The target is a Roadblock/LAMTOR2 domain-containing protein from Harpellales, possibly one domain of it: MIQFEEEIDRLMSKPGVLGIIILSRMGSVIHTTYSDDETEKKAKTVRRLIAVAEEVSKLEDDTNDTQFIRIKTKTYELLVCPSEEYVLVTYQSQEAKNKN

The starting binder was an antibody Fv: VH: EVQLQESGPSLVKPSQTLSLTCSVTGDSITSYTWSWIRKFPGNKLEYMGYISSDGDISYHPSLKSRISITRDTSKNQYYLQLNSVTTEDTATYYCARSSYSYWGQGTSVTVSS VL: DIVLTQSPATLSVTPGDSVSLSCRASQSVENILHWYQQKSHESPRLLIKYLHKRSSGIPSRFSGSGSGTDFTLSINSVETEDFGMYFCQQQYDPPYTFGGGTKLEIK

Here is the predicted structure of the unmutated complex.
């Protein structure tokens, strides 16, 4: 079994990180920093987002896949980072405009 | 196994600089955010500041004019420097890996003439 | 700064009682609120992170609840090892801050 608690603690220690969800590649919730109710709502929308992003990524080549999704909203950012076995979902505060 | 250990003087005179070292084993200090926290007589905790994995620093505003947090990645250590101390800085000082994990044993520092 | 106000300051109980400790924030900290226990002569110990998640090795008699600005640590059937200080902490917005603490002591 992969030890997710240490990785979540590491990521949450970065300034500006508000919350994290780890999904399996099949979309099931492996770990979350949110309550069960909040996780259900967030994961549902993220699964739909990933599905649409995969459609976009595979439009011209069905062996292609989505490597990264970033959505900036007025109050937060959503980052979706698929890896080989898992999908990392991060909610973070707005970045500073001059960050490089 | 991750371990943190504070070291430094137990007695400092007013107006001097308090310097503490946190020695970390079992982790790389470039992999996490590391904090200094102190506990005053009367059981009040104060989060003094941190240094992040990327080297970004944040200080409590009340301390900003006289606090410095630095690190030496080759020694796997990070440091607290608090200038111009007064008796109000008498406390037990802790180093900690940010938020959930590991704390040092704490070092008692008295500021007295 | 986000101020965390803990109440009561002292709570005297008999082992076996169930208790609730309150922490109130001056503004929303969402769910980025953590609870620590500190026994005499020991370093703080993380009990609950992100409002409701027990840290590794923490007994199920400890639970966290609340939302936004109003938070509760519950201990069902207090054991003798549970006496000590309890602190809440927010890590939503720097500077990160602690509550003033609640002392849980034997009646």
């Amino acid at each position: 079994m992969i030890q997710f608690e240490e990785e979540i603690d590491r990521l949450m220690s970065k300034p500006g990180v508000l919350g994290i969800i780890i999904l399996s590649r099949m979309g099931s919730v492996i770990h979350t920093t949110y309550s069960d109710d909040e996780t259900e709502k967030k994961a549902k929308t993220v699964r739909r987002l990933i599905a649409v992003a995969e459609e976009v990524s595979k439009l011209e080549d069905d062996t292609n896949d989505t490597q990264f999704i970033r959505i900036k909203t007025k109050t937060y950012e959503l980052l979706v980072c698929p890896s080989e076995e898992y999908v990392l979902v991060t909610y973070q505060s707005q970045e500073a405009k001059n960050k490089n | 196994e991750v371990q943190l250990q504070e070291s430094g003087p137990s007695l400092v005179k007013p107006s001097q600089t308090l310097s503490l070292t946190c020695s970390v084993t079992g982790d790389s200090i470039t992999s996490y955010t590391w904090s200094w926290i102190r506990k005053f007589p009367g059981n009040k905790l104060e989060y003094m500041g941190y240094i992040s994995s990327d080297g970004d620093i944040s200080y409590h505003p009340s301390l900003k004019s006289r606090i410095s947090i630095t690190r030496d990645t080759s020694k796997n250590q990070y440091y607290l420097q608090l200038n111009s101390v007064t008796t109000e800085d008498t406390a037990t000082y802790y180093c900690a890996r940010s938020s959930y994990s590991y704390w040092g044993q704490g070092t008692s520092v008295t500021v007295s003439s | 700064d986000i101020v965390l106000t803990q109440s009561p300051a002292t709570l005297s109980v008999t082992p076996g009682d169930s208790v609730s400790l309150s922490c109130r924030a001056s503004q929303s900290v969402e769910n980025i609120l953590h609870w620590y226990q500190q026994k005499s002569h020991e370093s703080p110990r993380l009990l609950i992170k992100y409002l409701h998640k027990r840290s590794s090795g923490i007994p199920s008699r400890f639970s966290g609840s609340g939302s936004g600005t109003d938070f509760t640590l519950s201990i069902n059937s207090v054991e003798t090892e549970d006496f000590g200080m309890y602190f809440c902490q927010q890590q939503y917005d720097p500077p990160y801050t602690f509550g003033g603490g609640t002392k849980l002591e034997i009646k």

Numbering is sequential along each chain. Antibody residues are labelled heavy or light, and all others belong to the target. The structures were computed, and every change in binding reflects how a prediction rated that variant's interface, with nothing measured.

The site comprised a helix bearing Glu5, Glu6, Asp9, Arg10, Met12 and Ser13, the following loop around Pro15, strand residue Leu18, and a stretch from Thr32 to Ser35. At the start, heavy Tyr32, Arg97 and Tyr102 converged on Glu6, heavy Thr33 hydrogen-bonded to Ser13, and heavy Tyr50 lay against Pro15. Light Lys49 formed salt bridges with Glu5 and Asp9, light Ile32 and Tyr92 covered Leu18, and light Asn31, Tyr50, His52 and Lys53 lined the stretch around Thr33.

The first mutant changed heavy Tyr32 to Trp in CDR-H1. The predicted effect was positive, and it became the running best. Tyrosine had hydrogen-bonded to Glu6 and leaned on Arg10, whereas tryptophan spread across Glu6, Asp9, Arg10 and Ser13. Heavy Ser52 also reached Pro15 and heavy Ser98 reached Ser13, although heavy Thr33 lost a hydrogen bond to Ser13. Even charged side chains have hydrocarbon stems, and covering these with a broad ring probably outweighed the lost bonds.

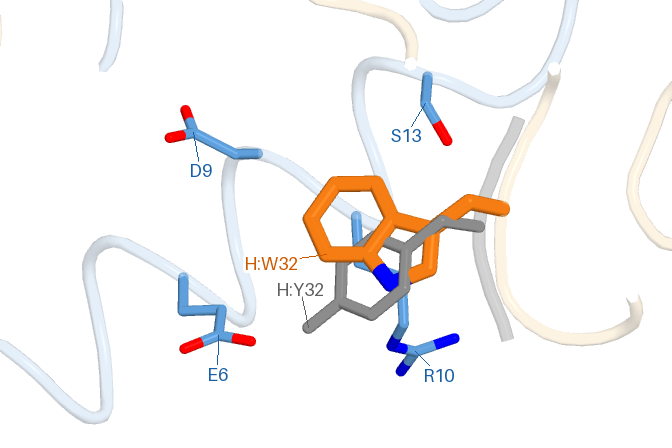
Heavy Tyr32 to Trp, with the old side chain gray, the new one orange, and target Glu6, Asp9, Arg10 and Ser13 blue. The close-ups each come from a single predicted structure, whose polar contacts are dashed; the text counts only contacts that most of the models share.

Light Asn31 to Phe, in CDR-L1, was disfavored by the calculation. Both residues rested against Tyr34, but only asparagine hydrogen-bonded to the backbone of Thr33. A phenyl ring cannot make that bond, so this position seemed to need a polar group more than extra bulk.

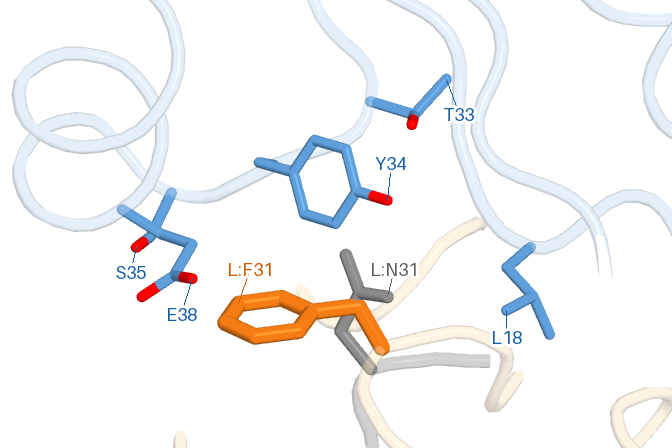
Light Asn31 to Phe, near Leu18, Thr33, Tyr34, Ser35 and Glu38.

The next mutant combined heavy Tyr50 to Lys, heavy Ser53 to Gly and light Asn31 to Glu. Predicted binding was far weaker. In the running best, these residues had respectively covered Pro15, grazed Lys14 and bonded to the Thr33 backbone. The mutant could not be placed reliably on the target, so its contacts were unknown. Aromatic rings stack well on proline, and losing that pairing was one plausible cost among several.

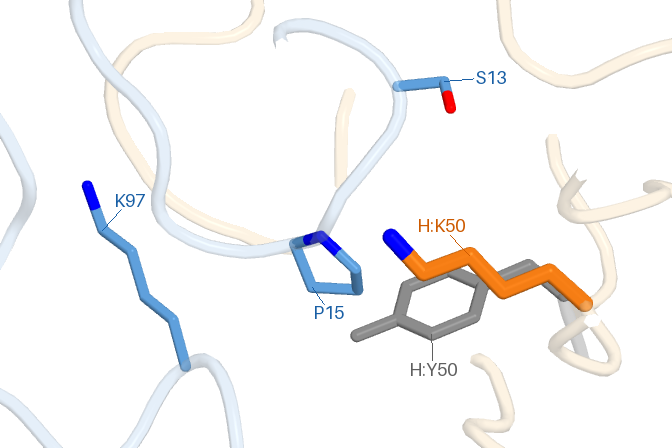
Heavy Tyr50 to Lys, laid onto the earlier design's pose beside Ser13, Pro15 and Lys97.

For heavy Arg97 to Met, in CDR-H3, the predicted effect was negative. Arginine, salt-bridged to Glu6 in the starting design, only brushed it in the running best, and methionine made no lasting contact. Heavy Ser98 also slipped from Ser13, and light Tyr50 lost its hydrogen bond to Asp9 and its contact with Thr33. The arginine may have supported its neighbours while offering positive charge to an acidic patch.

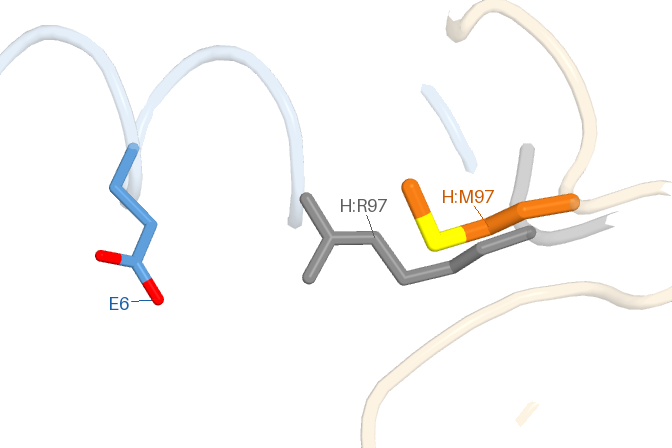
Heavy Arg97 to Met, near Glu6.

Heavy Ser101 to Asn, light Ile32 to Tyr and light Asp93 to Glu together gave weaker predicted binding. The new tyrosine kept isoleucine's contact with Leu18, bonded to its backbone and reached Met12, while the asparagine just reached Asp9. However, light Glu93 lost the aspartate's contact with target Lys97, heavy Ser98 left Ser13, and light Tyr50 left Asp9 and Thr33. The local gains apparently failed to repay these losses, though no single mutation could be blamed.

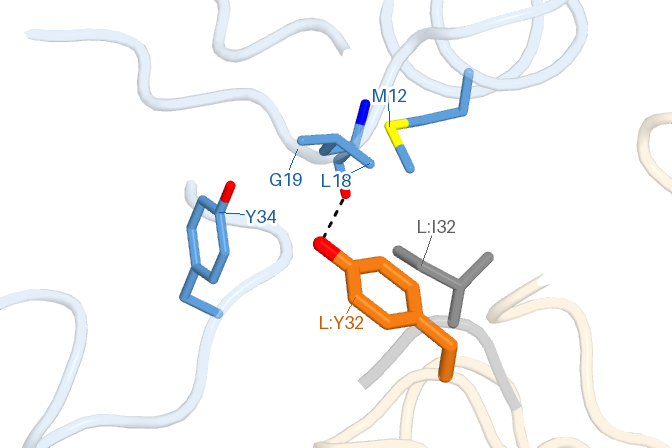
Light Ile32 to Tyr, near Met12, Leu18, Gly19 and Tyr34.

The calculation disfavored heavy Trp32 to Ala. Where the ring had spanned the helix from Glu6 to Ser13, the methyl group scarcely reached Arg10. Heavy Asp27 gained a salt bridge to Arg10, but heavy Arg97 came close to that same positive charge. Together with the earlier tyrosine comparison, this suggested that broad coverage mattered here.

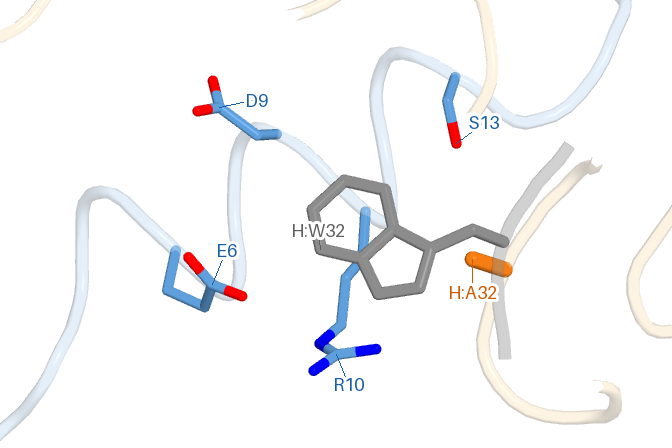
Heavy Trp32 to Ala, beside Glu6, Asp9, Arg10 and Ser13.

When heavy Trp32 to Ala was joined by heavy Tyr50 to Gln and light Ile32 to Val, the predicted effect was strongly negative. No trustworthy arrangement of the complex emerged. The original residues had covered the helix, Pro15 and Leu18, and each replacement was smaller. The drop exceeded that for alanine alone, suggesting a further cost from one or both added mutations.

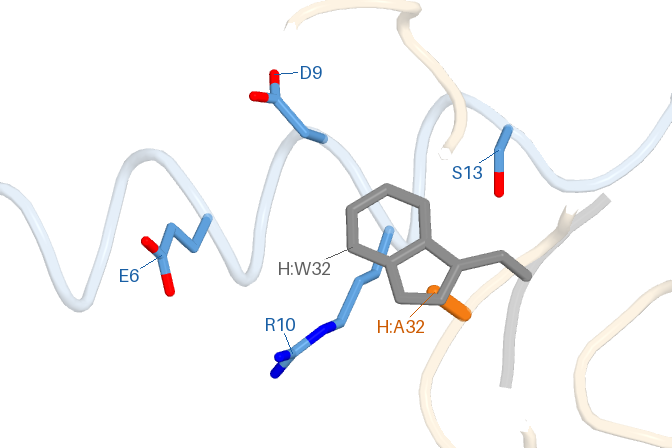
Heavy Trp32 to Ala in the combined mutant, with Glu6, Asp9, Arg10 and Ser13.

Light Tyr92 to Lys, in CDR-L3, left predicted binding essentially unchanged, and the running best was retained. Lysine lay against Leu18 as tyrosine had. Its long hydrocarbon stem could probably stand in for the ring, so this contact did not appear to require an aromatic residue.

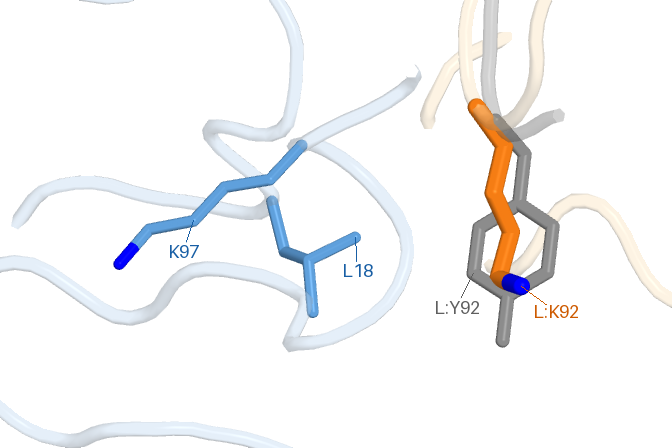
Light Tyr92 to Lys, near Leu18 and Lys97.

A mutant with heavy Tyr59 to His, light Lys49 to Asn and light Tyr96 to Trp was heavily disfavored by the calculation. Its position on the target was uncertain. Beforehand, heavy Tyr59 had made no persistent contact and light Tyr96 had only skimmed Pro15, whereas light Lys49, a framework residue, had paired with Glu5 and Asp9. Short, neutral asparagine could not replace those salt bridges, but the other mutations may also have contributed.

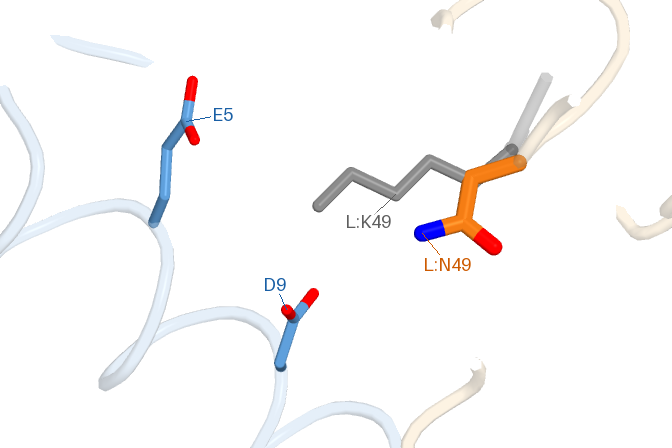
Light Lys49 to Asn, with Glu5 and Asp9.

With light Tyr96 to Val alone, in CDR-L3, predicted binding was much weaker, and again no dependable placement was found. The tyrosine's marginal contact with Pro15 did not explain so large an effect. This position commonly lies where the heavy and light domains meet, so tyrosine may have helped shape the binding surface. If so, the tryptophan in the previous mutant could have been disruptive too.

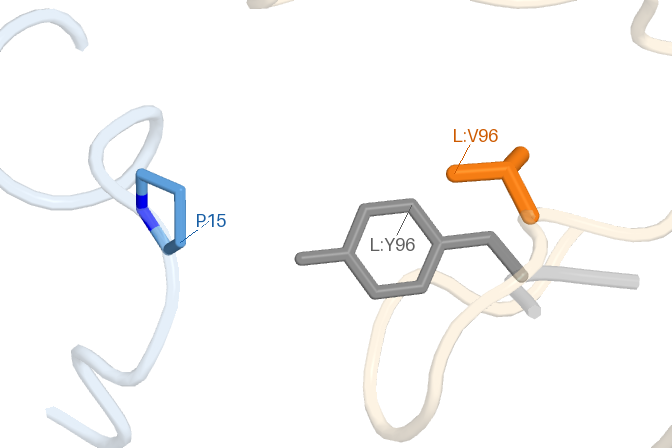
Light Tyr96 to Val, near Pro15.

Heavy Tyr50 to Arg, heavy Ser101 to Ala and light Arg54 to Ser had a negative predicted effect. The new arginine only grazed Pro15, which tyrosine had covered. Heavy position 101 stayed clear of the target, and light Ser54 came just within reach of Glu5. Heavy Ser31 gained a backbone hydrogen bond to Arg10, but heavy Ser52 lost Pro15, and heavy Thr33 and Ser98 no longer nestled against Ser13. A looser fit around the end of the helix was a likely cause.

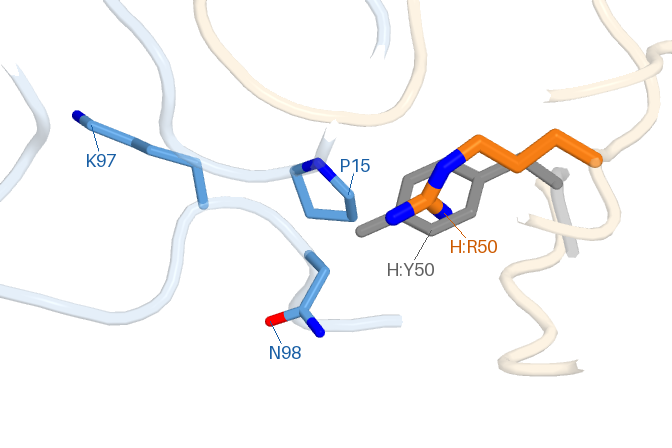
Heavy Tyr50 to Arg, near Pro15, Lys97 and Asn98.

Predicted binding was weaker for heavy Ser52 to Ile, heavy Ser58 to Val and light His52 to Ser. Isoleucine kept serine's contact with Pro15, while valine lost a faint one with Asn100. In CDR-L2, histidine had lain against Tyr34 and Ser35 and bonded to the Tyr34 backbone, and the shorter serine did neither. Contacts were thus lost without any being gained, but the cost could not be divided among the mutations.

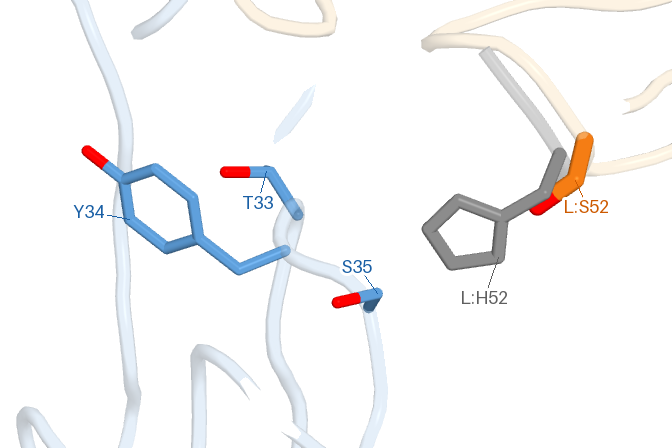
Light His52 to Ser, near Thr33, Tyr34 and Ser35.

Heavy Ser31 to Asp with heavy Ser99 to Pro was strongly favored by the calculation and became the running best. Position 31 remained at the fringe of Arg10, so any charge attraction was probably loose. In CDR-H3, proline settled against Asp9 and Ser13, which serine had only brushed. The heavy Ser98 backbone now hydrogen-bonded to Ser13, light Gln91 bonded to the Met12 backbone, and light Lys49 drew against Asp9. Heavy Thr33 and Ser98 lost some packing with Ser13, as did light His52 with Ser35. Proline restricts backbone motion and may have held the loop in a suitable shape, although it was never tested without the aspartate.

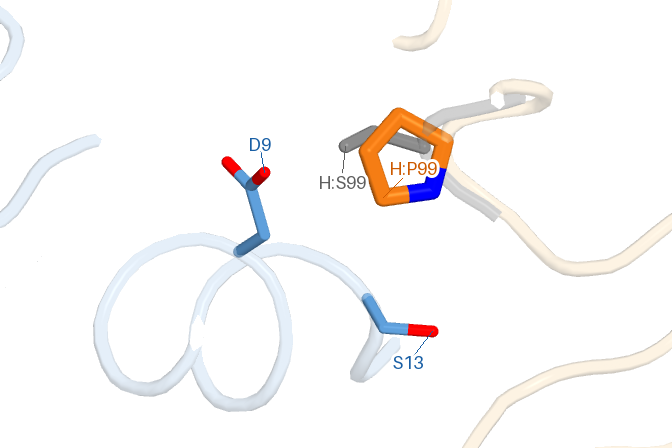
Heavy Ser99 to Pro, beside Asp9 and Ser13.

For heavy Pro99 to Phe with light Lys53 to Arg, the predicted effect was sharply negative. Arginine preserved lysine's bond to the Thr32 backbone. Phenylalanine touched Met12 and Ser13 where proline had touched Asp9 and Ser13, and the hydrogen bonds from the heavy Thr33 and Ser98 backbones to Ser13 vanished, along with that from light Gln91 to Met12. Heavy Tyr59 and Lys64 picked up peripheral contacts with Asn100. The bulky ring may have pried the centre of the interface apart.

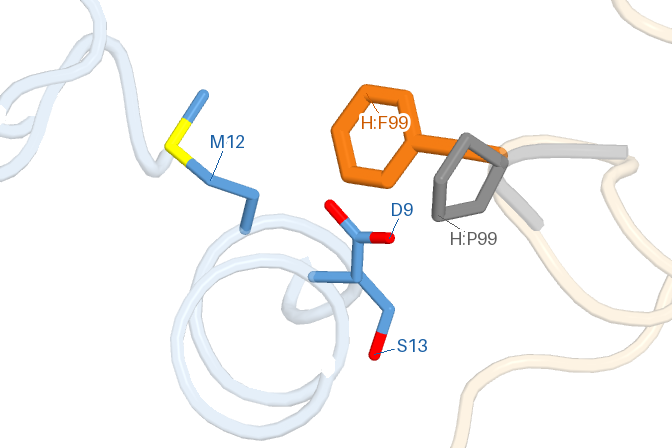
Heavy Pro99 to Phe, beside Asp9, Met12 and Ser13.

Pairing heavy Tyr50 to Trp with heavy Pro99 to Glu made predicted binding far weaker. The complex could not be modelled with confidence, leaving the new contacts unknown. Glutamate would have removed proline's rigidity and put negative charge near Asp9, while tryptophan might have crowded Pro15. Either or both could have been responsible.

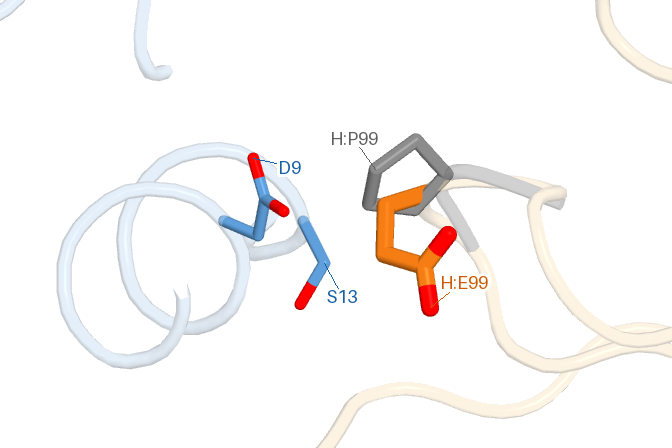
Heavy Pro99 to Glu, with Asp9 and Ser13.

Heavy Ser52 to Asp, light Ile32 to Leu and light His52 to Ser gave stronger predicted binding, making this mutant the running best. Aspartate kept the contact with Pro15, and leucine kept that with Leu18. The histidine by now only skirted Thr33, Tyr34 and Ser35, so losing those contacts to serine probably cost little, and its appearance in an earlier disfavored mutant had not ruled it out. Light Lys53 moved its hydrogen bond from the Thr32 backbone to that of Tyr34. These modest shifts did not clearly explain the gain.

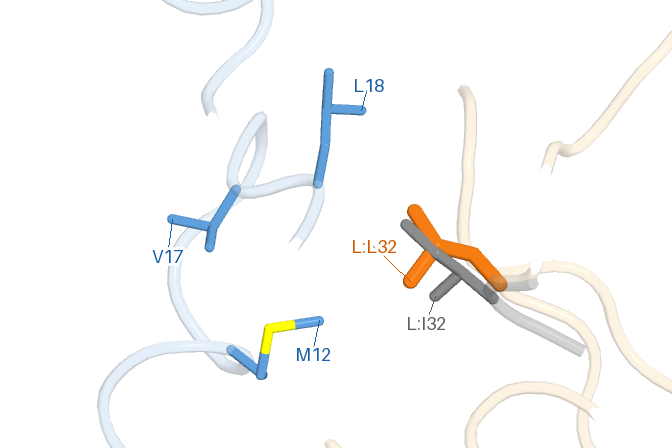
Light Ile32 to Leu, near Met12, Val17 and Leu18.

That mutant was the best overall, with a confidently modelled interface and far stronger predicted binding than the start. It carried heavy Asp31, Trp32, Asp52 and Pro99, and light Leu32 and Ser52.

Its sequence was: VH: EVQLQESGPSLVKPSQTLSLTCSVTGDSITDWTWSWIRKFPGNKLEYMGYIDSDGDISYHPSLKSRISITRDTSKNQYYLQLNSVTTEDTATYYCARSPYSYWGQGTSVTVSS VL: DIVLTQSPATLSVTPGDSVSLSCRASQSVENLLHWYQQKSHESPRLLIKYLSKRSSGIPSRFSGSGSGTDFTLSINSVETEDFGMYFCQQQYDPPYTFGGGTKLEIK

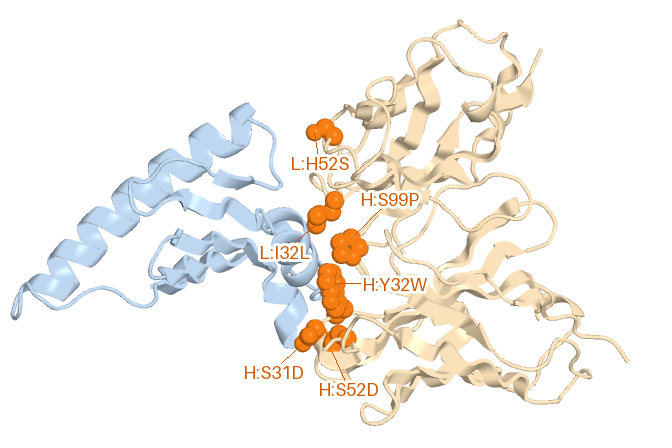
The final complex, with the target pale blue, the binder pale orange, and side chains that differ from the start as orange spheres.

Against this target, the predictions favored close coverage of the helix, with a broad aromatic at heavy 32 and compact, rigid proline at heavy 99, the latter gained alongside heavy Asp31. The best design reached Ser13 through the heavy Thr33 and Ser98 backbones, and the Met12 backbone through light Gln91. It met the acidic Glu5, Glu6 and Asp9 with positive side chains at light 49 and heavy 97, and laid light Tyr50 over Met12 and Thr33. Leu18 was suited by an aliphatic residue at light 32 and tolerated tyrosine or lysine at light 92, while the Thr33 backbone was best met by a hydrogen-bonding residue such as light Asn31.

The predictions argued against shrinking heavy Trp32, neutralizing heavy Arg97, putting phenylalanine at light 31, or replacing light Tyr96, despite its slight contact. They also favored keeping heavy Tyr50 on Pro15, retaining light Lys49, and avoiding bulk or negative charge at heavy 99, though that evidence came only from combined mutations.